The binder covers a mostly helical surface of its target, the cell wall hydrolase SleB domain-containing protein from Syntrophobacteraceae. Leucine, isoleucine and valine side chains form a hydrophobic patch there, bordered by polar and acidic residues. All structures and binding outcomes described here were computed, and none was measured.

Target sequence: MVMLSLQELGDAELLARCIYGEARGEGLNGMIAVGHVVMNRYDAGGRYGVGLKGVILKPRQFSCFNSDDPNFKQITQREMVGDLISVCRSVADLLLEMTPGARRKEDPTHGATHYHAASIRPYWAGSSNMTFCVKIGNHLFWKEG

Starting binder sequence: QRRRRSASDDDIYMLVRFLRLFVKHAKRSRESPKEYTKRLQVIFNIFLRQVDEDDDLDDEEKEDLRREIEELVAEAEAALAQRRR

In silico complex, binder last:
Amino acid sequence: MVMLSLQELGDAELLARCIYGEARGEGLNGMIAVGHVVMNRYDAGGRYGVGLKGVILKPRQFSCFNSDDPNFKQITQREMVGDLISVCRSVADLLLEMTPGARRKEDPTHGATHYHAASIRPYWAGSSNMTFCVKIGNHLFWKEG
Amino acid sequence: QRRRRSASDDDIYMLVRFLRLFVKHAKRSRESPKEYTKRLQVIFNIFLRQVDEDDDLDDEEKEDLRREIEELVAEAEAALAQRRR
Repeated sequence: MVMLSLQELGDAELLARCIYGEARGEGLNGMIAVGHVVMNRYDAGGRYGVGLKGVILKPRQFSCFNSDDPNFKQITQREMVGDLISVCRSVADLLLEMTPGARRKEDPTHGATHYHAASIRPYWAGSSNMTFCVKIGNHLFWKEG
Repeated sequence: QRRRRSASDDDIYMLVRFLRLFVKHAKRSRESPKEYTKRLQVIFNIFLRQVDEDDDLDDEEKEDLRREIEELVAEAEAALAQRRR
């Protein structure tokens, strides 16, 4: 089967699939939080990539887009169907409709740009340029200065 | 600054805030009522299940949250009905 080119997806669908692949096991709270992290990176003026697709598809930034990730096959299907991806699409649509100011006001991560499972500690966690923001579900969220 | 609460209480507050944002979006977006209703139904059902299954809420708190969610559903449906014209 020919693999879908992720660059061909619209921004909302790509964001929805990112949220799904990163947070589908974390419940609605985790999906909202991951969505805000992506948008915080997007709102950072090119620091994390150019445009929304540049942020999401930047190599090694979101593991669900690695071909060996358990979610990869599912999120690269031509058509994703089901209640969970429908929820992720709703989260993505709402986030894209909001202004950057509205997103900041409603952001449960308090401006986080990074997160990791509580069970691991990546090399950047606790670095002097990283500020801990919040724990949501099983993930810790951090803001890069 | 958020009040100190159990992790379950914080999750419920986040869900209620998110649901209110969806209702505001329905009023403003002018998106197709059919598609928006489908999305709202999925999200509302997930919220109601989470309330019903929450072990940290007592029966009165669950009933209060269910009533708030039902009021938000009614508000969203009324806003969408206005848009079909």

The 85-residue minibinder met this surface with two helices. On the first, Phe18 lay against target Leu28, Ile32, Val91 and Leu94, and binder Leu21, Phe22 and His25 also gathered around that last leucine. The second helix brought Arg39 to target Asp93 and Phe47 to target Leu28. Each candidate was made from, and compared with, the best design so far, called the reference.

The first candidate, D11Q/R39A, gave a predicted loss. Binder Asp11 had hydrogen-bonded to target Asn29, whereas glutamine rested against target Ile136. Binder Arg39 had formed a salt bridge with target Asp93 and leaned on Ser90, but alanine hardly reached the surface. Both mutations removed a polar contact, so either could have been responsible.

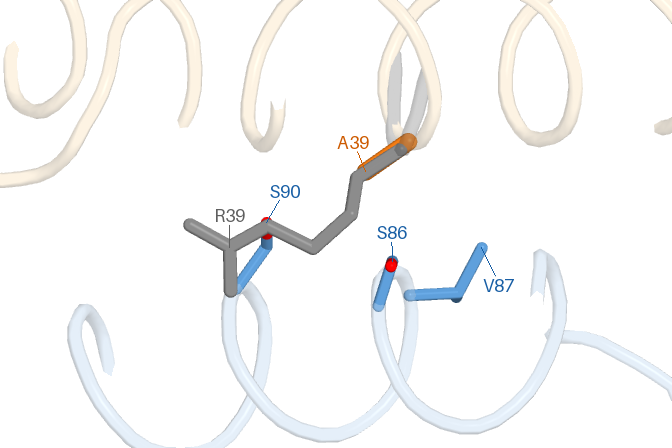
R39A near target Ser86, Val87 and Ser90, with the old binder laid onto the new pose, the old side chain gray, the new one orange and target residues blue. Each close-up shows one of several predicted models, with close polar atoms joined by dashes; some don't hold up in repeat predictions, and the text doesn't count them.

F18L was disfavored by the calculation. The binder's leucine still touched target Leu28 and Ile32 but no longer reached Val91 or Leu94. The larger phenylalanine ring probably mattered because it spanned the patch from one target helix to the other.

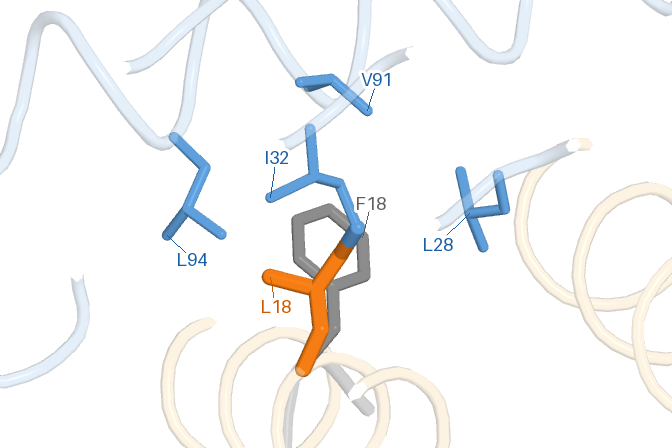
F18L among target Leu28, Ile32, Val91 and Leu94.

With R39M, predicted binding was weaker. Methionine keeps much of arginine's length but lacks the charge that had paired with target Asp93, so it may suit this polar border less well. The candidate could not be placed reliably, leaving its new contacts unknown.

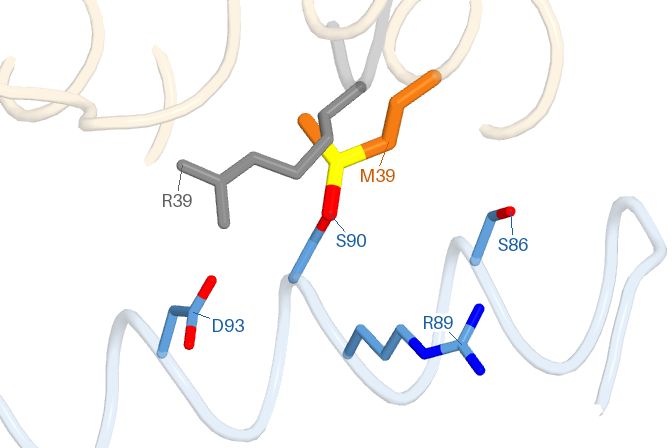
R39M near target Ser86, Arg89, Ser90 and Asp93.

F22H was predicted to be harmless but brought no gain, and the reference stood. Like the binder's phenylalanine, histidine lay against target Ser90 and Leu94, and it added hydrogen bonds to the side chain and backbone of Ser90. Packing on target Asn29 and Pro108 was reduced elsewhere, perhaps offsetting those bonds.

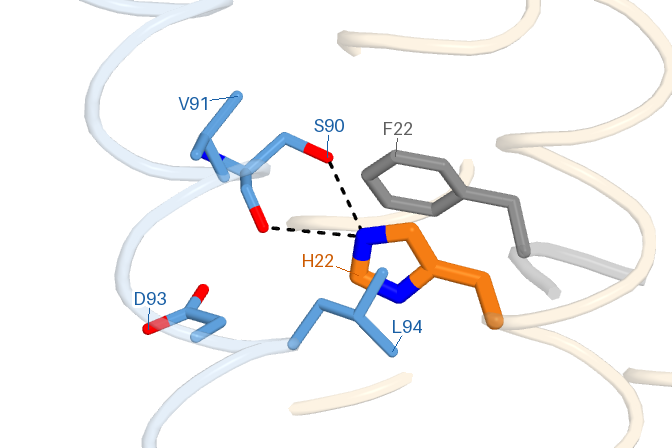
F22H beside target Ser90, Val91, Asp93 and Leu94.

L15W/L21F/R39E produced a large predicted loss. Binder Leu15 had touched target Leu28 and Asn29, and binder Leu21 had touched target Leu94 and Glu106. Bulkier rings may have crowded these sites, and glutamate at position 39 may have repelled target Asp93, but no dependable pose was available to check either idea.

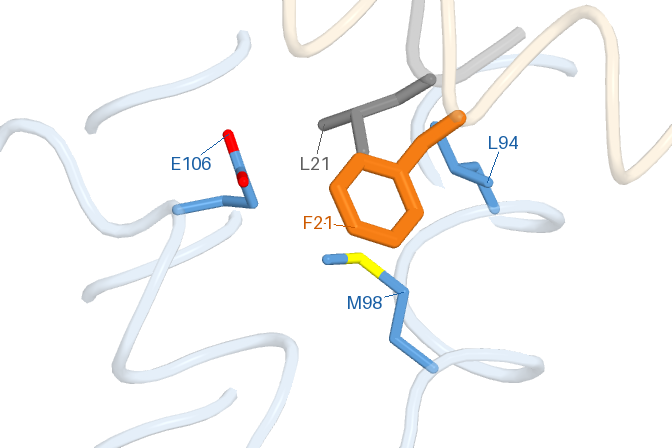
L21F near target Leu94, Met98 and Glu106.

I46V gave a predicted gain and became the reference. On the binder's second helix, Ile46 had only grazed target Val87, while valine packed against both Val87 and Leu28. Elsewhere, binder Met14 reached target Ile32, and binder Gln50 hydrogen-bonded to the backbone of target Leu28. Removing one carbon may have let the helix settle closer, which would explain how a smaller residue made more contact.

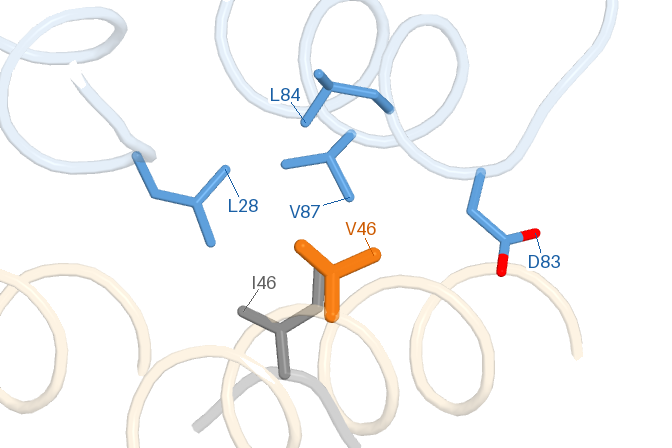
I46V among target Leu28, Asp83, Leu84 and Val87.

The calculation disfavored D11E/I43V/F47L. Binder Glu11 kept hydrogen bonds to target Asn29 and the Gly137 backbone, though the bond from its own backbone to Asn29 disappeared. Binder Ile43 and Phe47 had rested on target Ser90 and Leu28, respectively, and their smaller replacements scarcely reached them. Looser packing is a plausible cause, but the mutations were not separated.

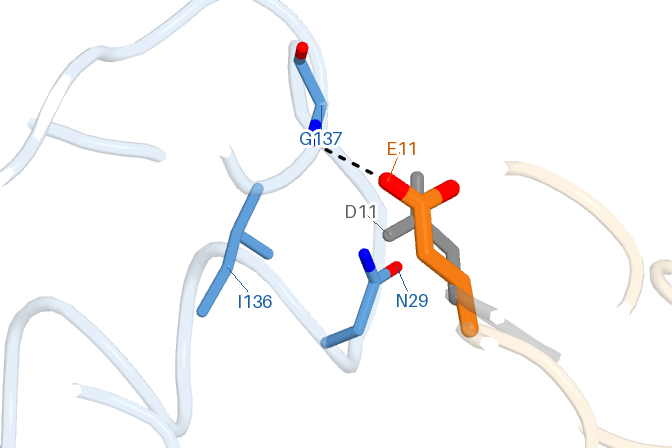
D11E beside target Asn29, Ile136 and Gly137.

D11S/L21K/I43K was predicted to be very harmful. Serine shortened the binder side chain facing target Asn29, and lysines replaced hydrophobic residues that had lain against target Leu94, Glu106 and Ser90. Partly burying a charge is costly and may have contributed, although the pose was too uncertain to show new contacts.

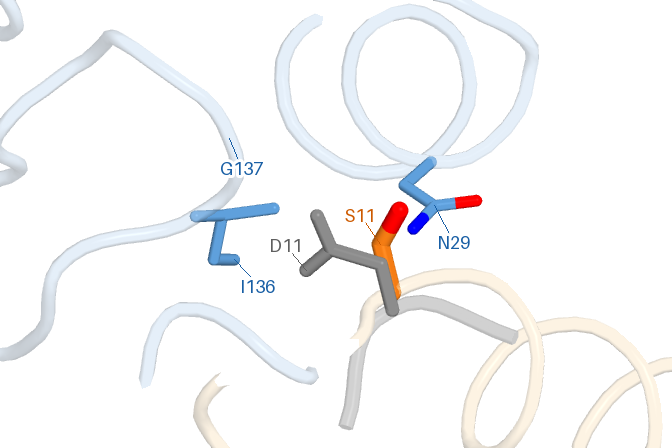
D11S near target Asn29, Ile136 and Gly137, with the candidate laid onto the earlier design's pose.

R17S/F22V left predicted binding about the same and was not kept. Serine gave up the salt bridge from binder Arg17 to target Glu106, and valine lost most of the contact binder Phe22 had made with target Ser90 and Leu94. A new salt bridge between binder Arg28 and target Glu97 may have compensated, or the lost contacts may have contributed little.

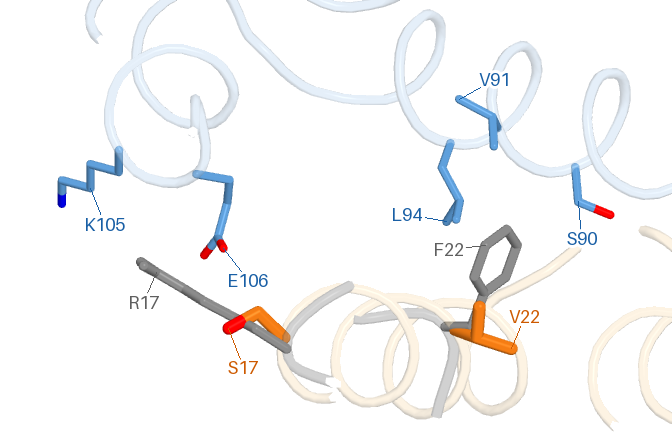
F22V and R17S with target Ser90, Val91, Leu94, Lys105 and Glu106.

Q1M/I12F brought a large predicted gain, and both mutations entered the reference. Neither binder position, 1 in the terminal loop or 12 in the first helix, held a steady contact with the target before or after. Binder Met14 even lost its packing against target Asn29 and Ile32. The contacts do not explain this result.

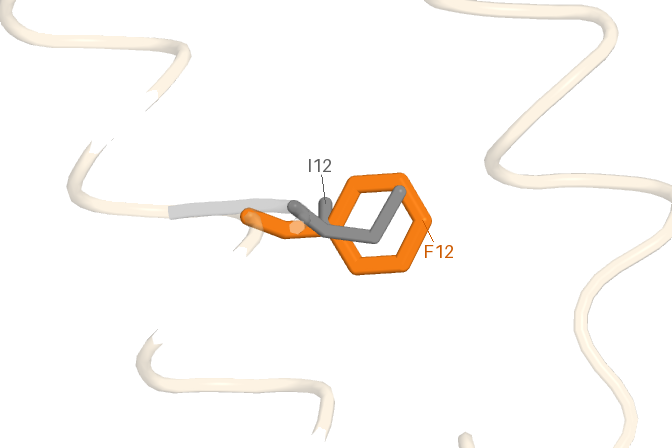
I12F, with no target residue close enough to be drawn.

R3Q was predicted to be neutral, so the reference was unchanged. Neither arginine nor glutamine at this binder loop position made lasting contact with the target, which fits the lack of effect.

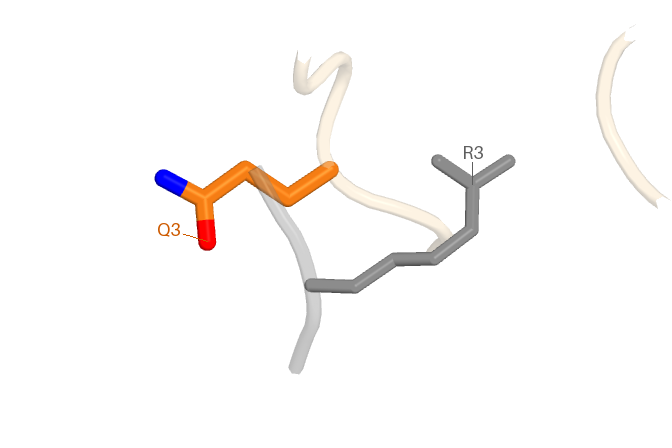
R3Q, with the old binder laid onto the new pose and no target residue near enough to be drawn.

Predicted binding was weaker for F18H/V42S. Binder His18 kept target Ile32, touched Glu106 and hydrogen-bonded to His36, but let go of Val91 and Leu94. Binder Ser42 exchanged valine's packing on target Asp83 for hydrogen bonds to Asp83 and Ser86, while binder Arg39 lost its bond to target Ser90. The new polar contacts apparently did not repay what was lost, including coverage of the hydrophobic patch.

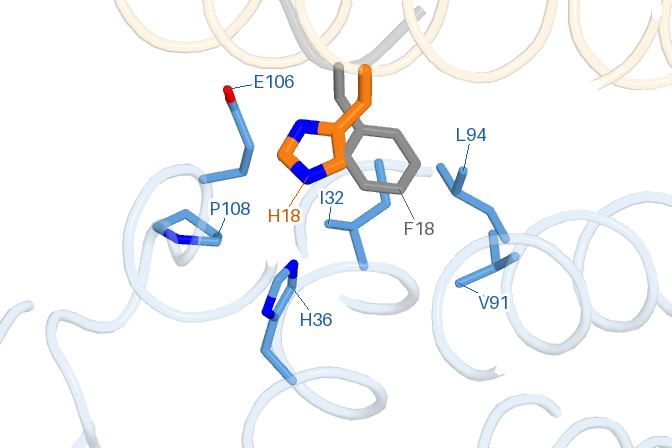
F18H among target Ile32, His36, Val91, Leu94, Glu106 and Pro108.

R17Q/F18L/R39K was strongly disfavored by the calculation. Binder Gln17 lost the salt bridge to target Glu106, and binder Leu18 kept target Ile32 and Val91 but missed Leu94. Lysine at position 39 preserved the salt bridge to target Asp93, though not the hydrogen bond to Ser90. The whole binder shifted, pulling its Val42 and Val46 off target Asp83 and Leu28. F18L had been unfavorable alone and probably accounted for part of the loss.

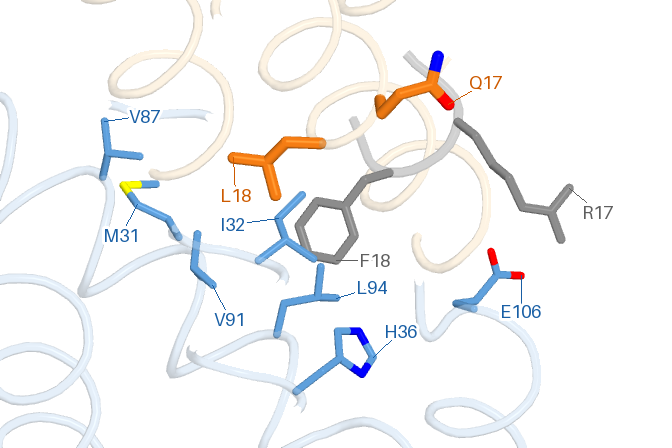
F18L and R17Q with target residues including Ile32, Val91, Leu94 and Glu106.

For L15Y/F22N/Q50T, predicted binding was much weaker. Binder Tyr15 held on to target Leu28 but lost Asn29. Binder Asn22 only brushed target Leu94, where phenylalanine had covered Ser90, Val91 and Leu94. Threonine lacked the reach of binder Gln50, which had touched target Gly27 and bonded to the Leu28 backbone. Binder Glu31 also came near the like charge of target Asp93, so several effects may have added up.

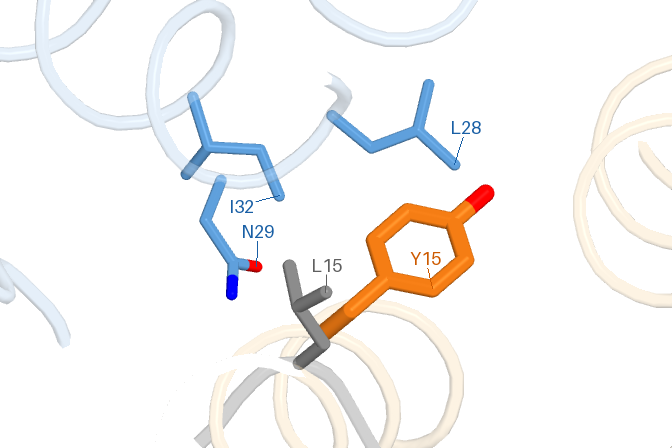
L15Y beside target Leu28, Asn29 and Ile32.

M14A/I43Q led to a large predicted loss. Alanine removed the contact between binder Met14 and target Pro108. Binder Gln43 stayed against target Ser90, as isoleucine had, and added a hydrogen bond to it, but binder Phe47 came away from target Leu28. Lost hydrophobic packing may have outweighed the new bond, though this pair alone could not show which mutation mattered.

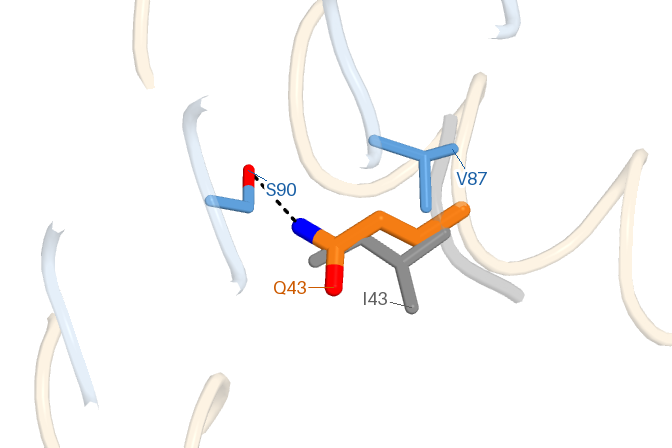
I43Q beside target Val87 and Ser90.

D11Q/M14A/L15S was predicted to be helpful and became the reference. Binder Asp11 had by now held target Asn29 only through its own backbone, whereas Gln11 hydrogen-bonded to Asn29 and the Gly137 backbone and packed against Asn29 and Ile136. Binder Ser15 traded leucine's packing on target Leu28 and Asn29 for another hydrogen bond to Asn29, while binder Ala14 hardly reached target Pro108. Binder Phe12, Phe18 and Leu19 gained contacts with target Asn29, Leu95 and Leu28, respectively.

Smaller side chains at positions 14 and 15 may have let the first helix fit more closely, outweighing losses on the second that included the salt bridge from binder Arg39 to target Asp93. D11Q and M14A had each appeared in a disfavored candidate, which shows why a mutation cannot be judged from a single combination.

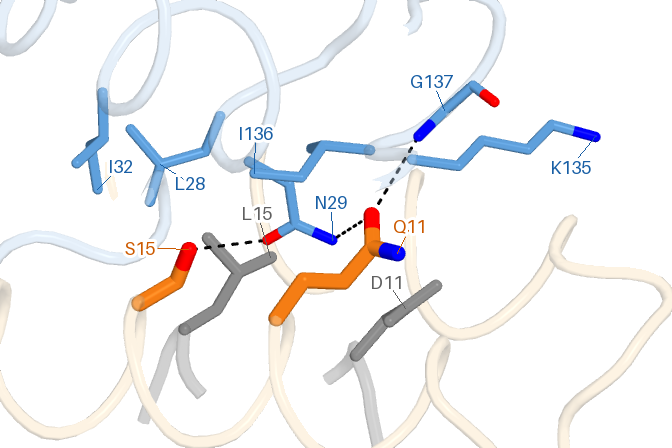
D11Q and L15S with target Leu28, Asn29, Ile32, Lys135, Ile136 and Gly137.

The calculation strongly disfavored F12A/F18M. Alanine lost most of the contact binder Phe12 had made with target Asn29, and binder Met18 kept target Ile32, Leu94 and Leu95 but lost Val91. Binder Gln11 also gave up its bonds to target Asn29 and Gly137 for one to the Lys135 backbone. Removing either ring could have unsettled the first helix.

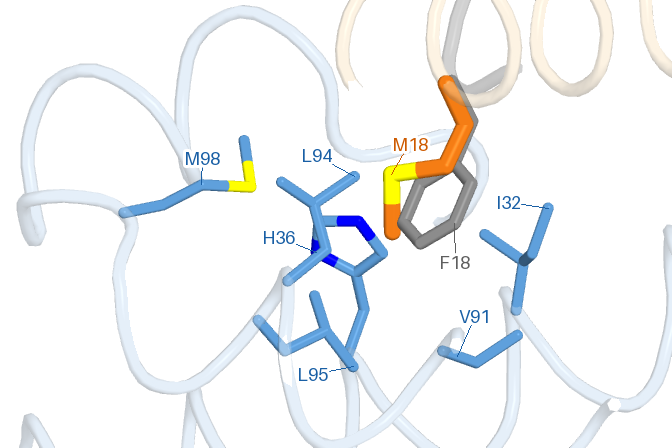
F18M among target Ile32, His36, Val91, Leu94, Leu95 and Met98.

V42L made little difference to predicted binding and was not carried forward. Leucine rested on target Asp83 just as valine had. Binder Arg39 regained its salt bridge to target Asp93 and binder Val46 returned to target Leu28, while binder Leu21 left target Glu106, with no evident net benefit.

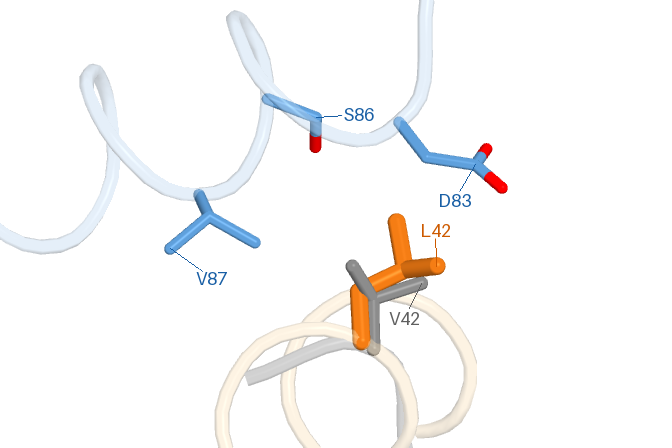
V42L beside target Asp83, Ser86 and Val87.

The best design overall was therefore Q1M/D11Q/I12F/M14A/L15S/I46V. Its interface was modelled with confidence, and its predicted binding was much stronger than that of the starting design.

Final binder sequence: MRRRRSASDDQFYASVRFLRLFVKHAKRSRESPKEYTKRLQVIFNVFLRQVDEDDDLDDEEKEDLRREIEELVAEAEAALAQRRR

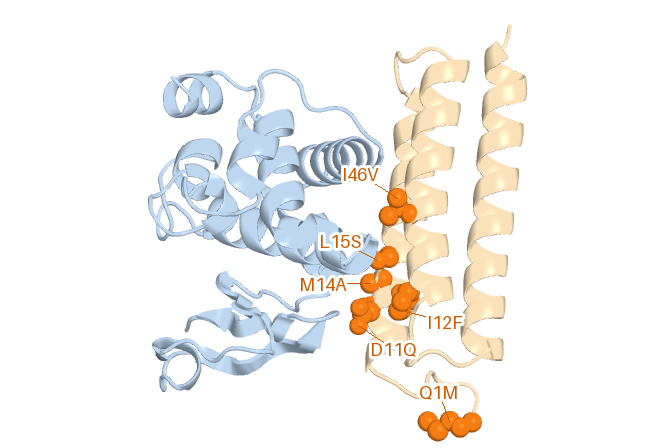
The whole final complex, with the target pale blue, the binder pale orange and the side chains that differ from the start shown as orange spheres.

Taken together, the predictions favored a binder that covers the target's hydrophobic patch with phenylalanine at position 18, in contact with target Ile32, Val91, Leu94 and Leu95. Leucine there was disfavored on its own, and histidine and methionine appeared only in disfavored combinations. Binder Leu19, Ile43, Val46 and Phe47 extended the hydrophobic contact over target Leu28 and Val87, and valine at 46 was the only gain traced to a single mutation.

Around target Asn29, the predictions favored hydrogen-bonding residues: binder Gln11 and Ser15, introduced together with a small Ala14, and Gln50, long enough to reach the target backbone. Binder Met1 and Phe12 were strongly favored as a pair, for reasons that remained unclear. Arginine was the safest choice at position 39, since every candidate replacing it fared worse, even though the best design lacked its salt bridge.

Binder positions 3, 17, 22 and 42 each tolerated some change. The predictions argued against giving up the phenylalanine at 18 and, less certainly because the mutations came in groups, against bulky rings at 15, polar or charged residues at 43, and smaller side chains at 43 and 47. They also gave no support to adding hydrogen bonds at the expense of covering target Val91 and Leu94.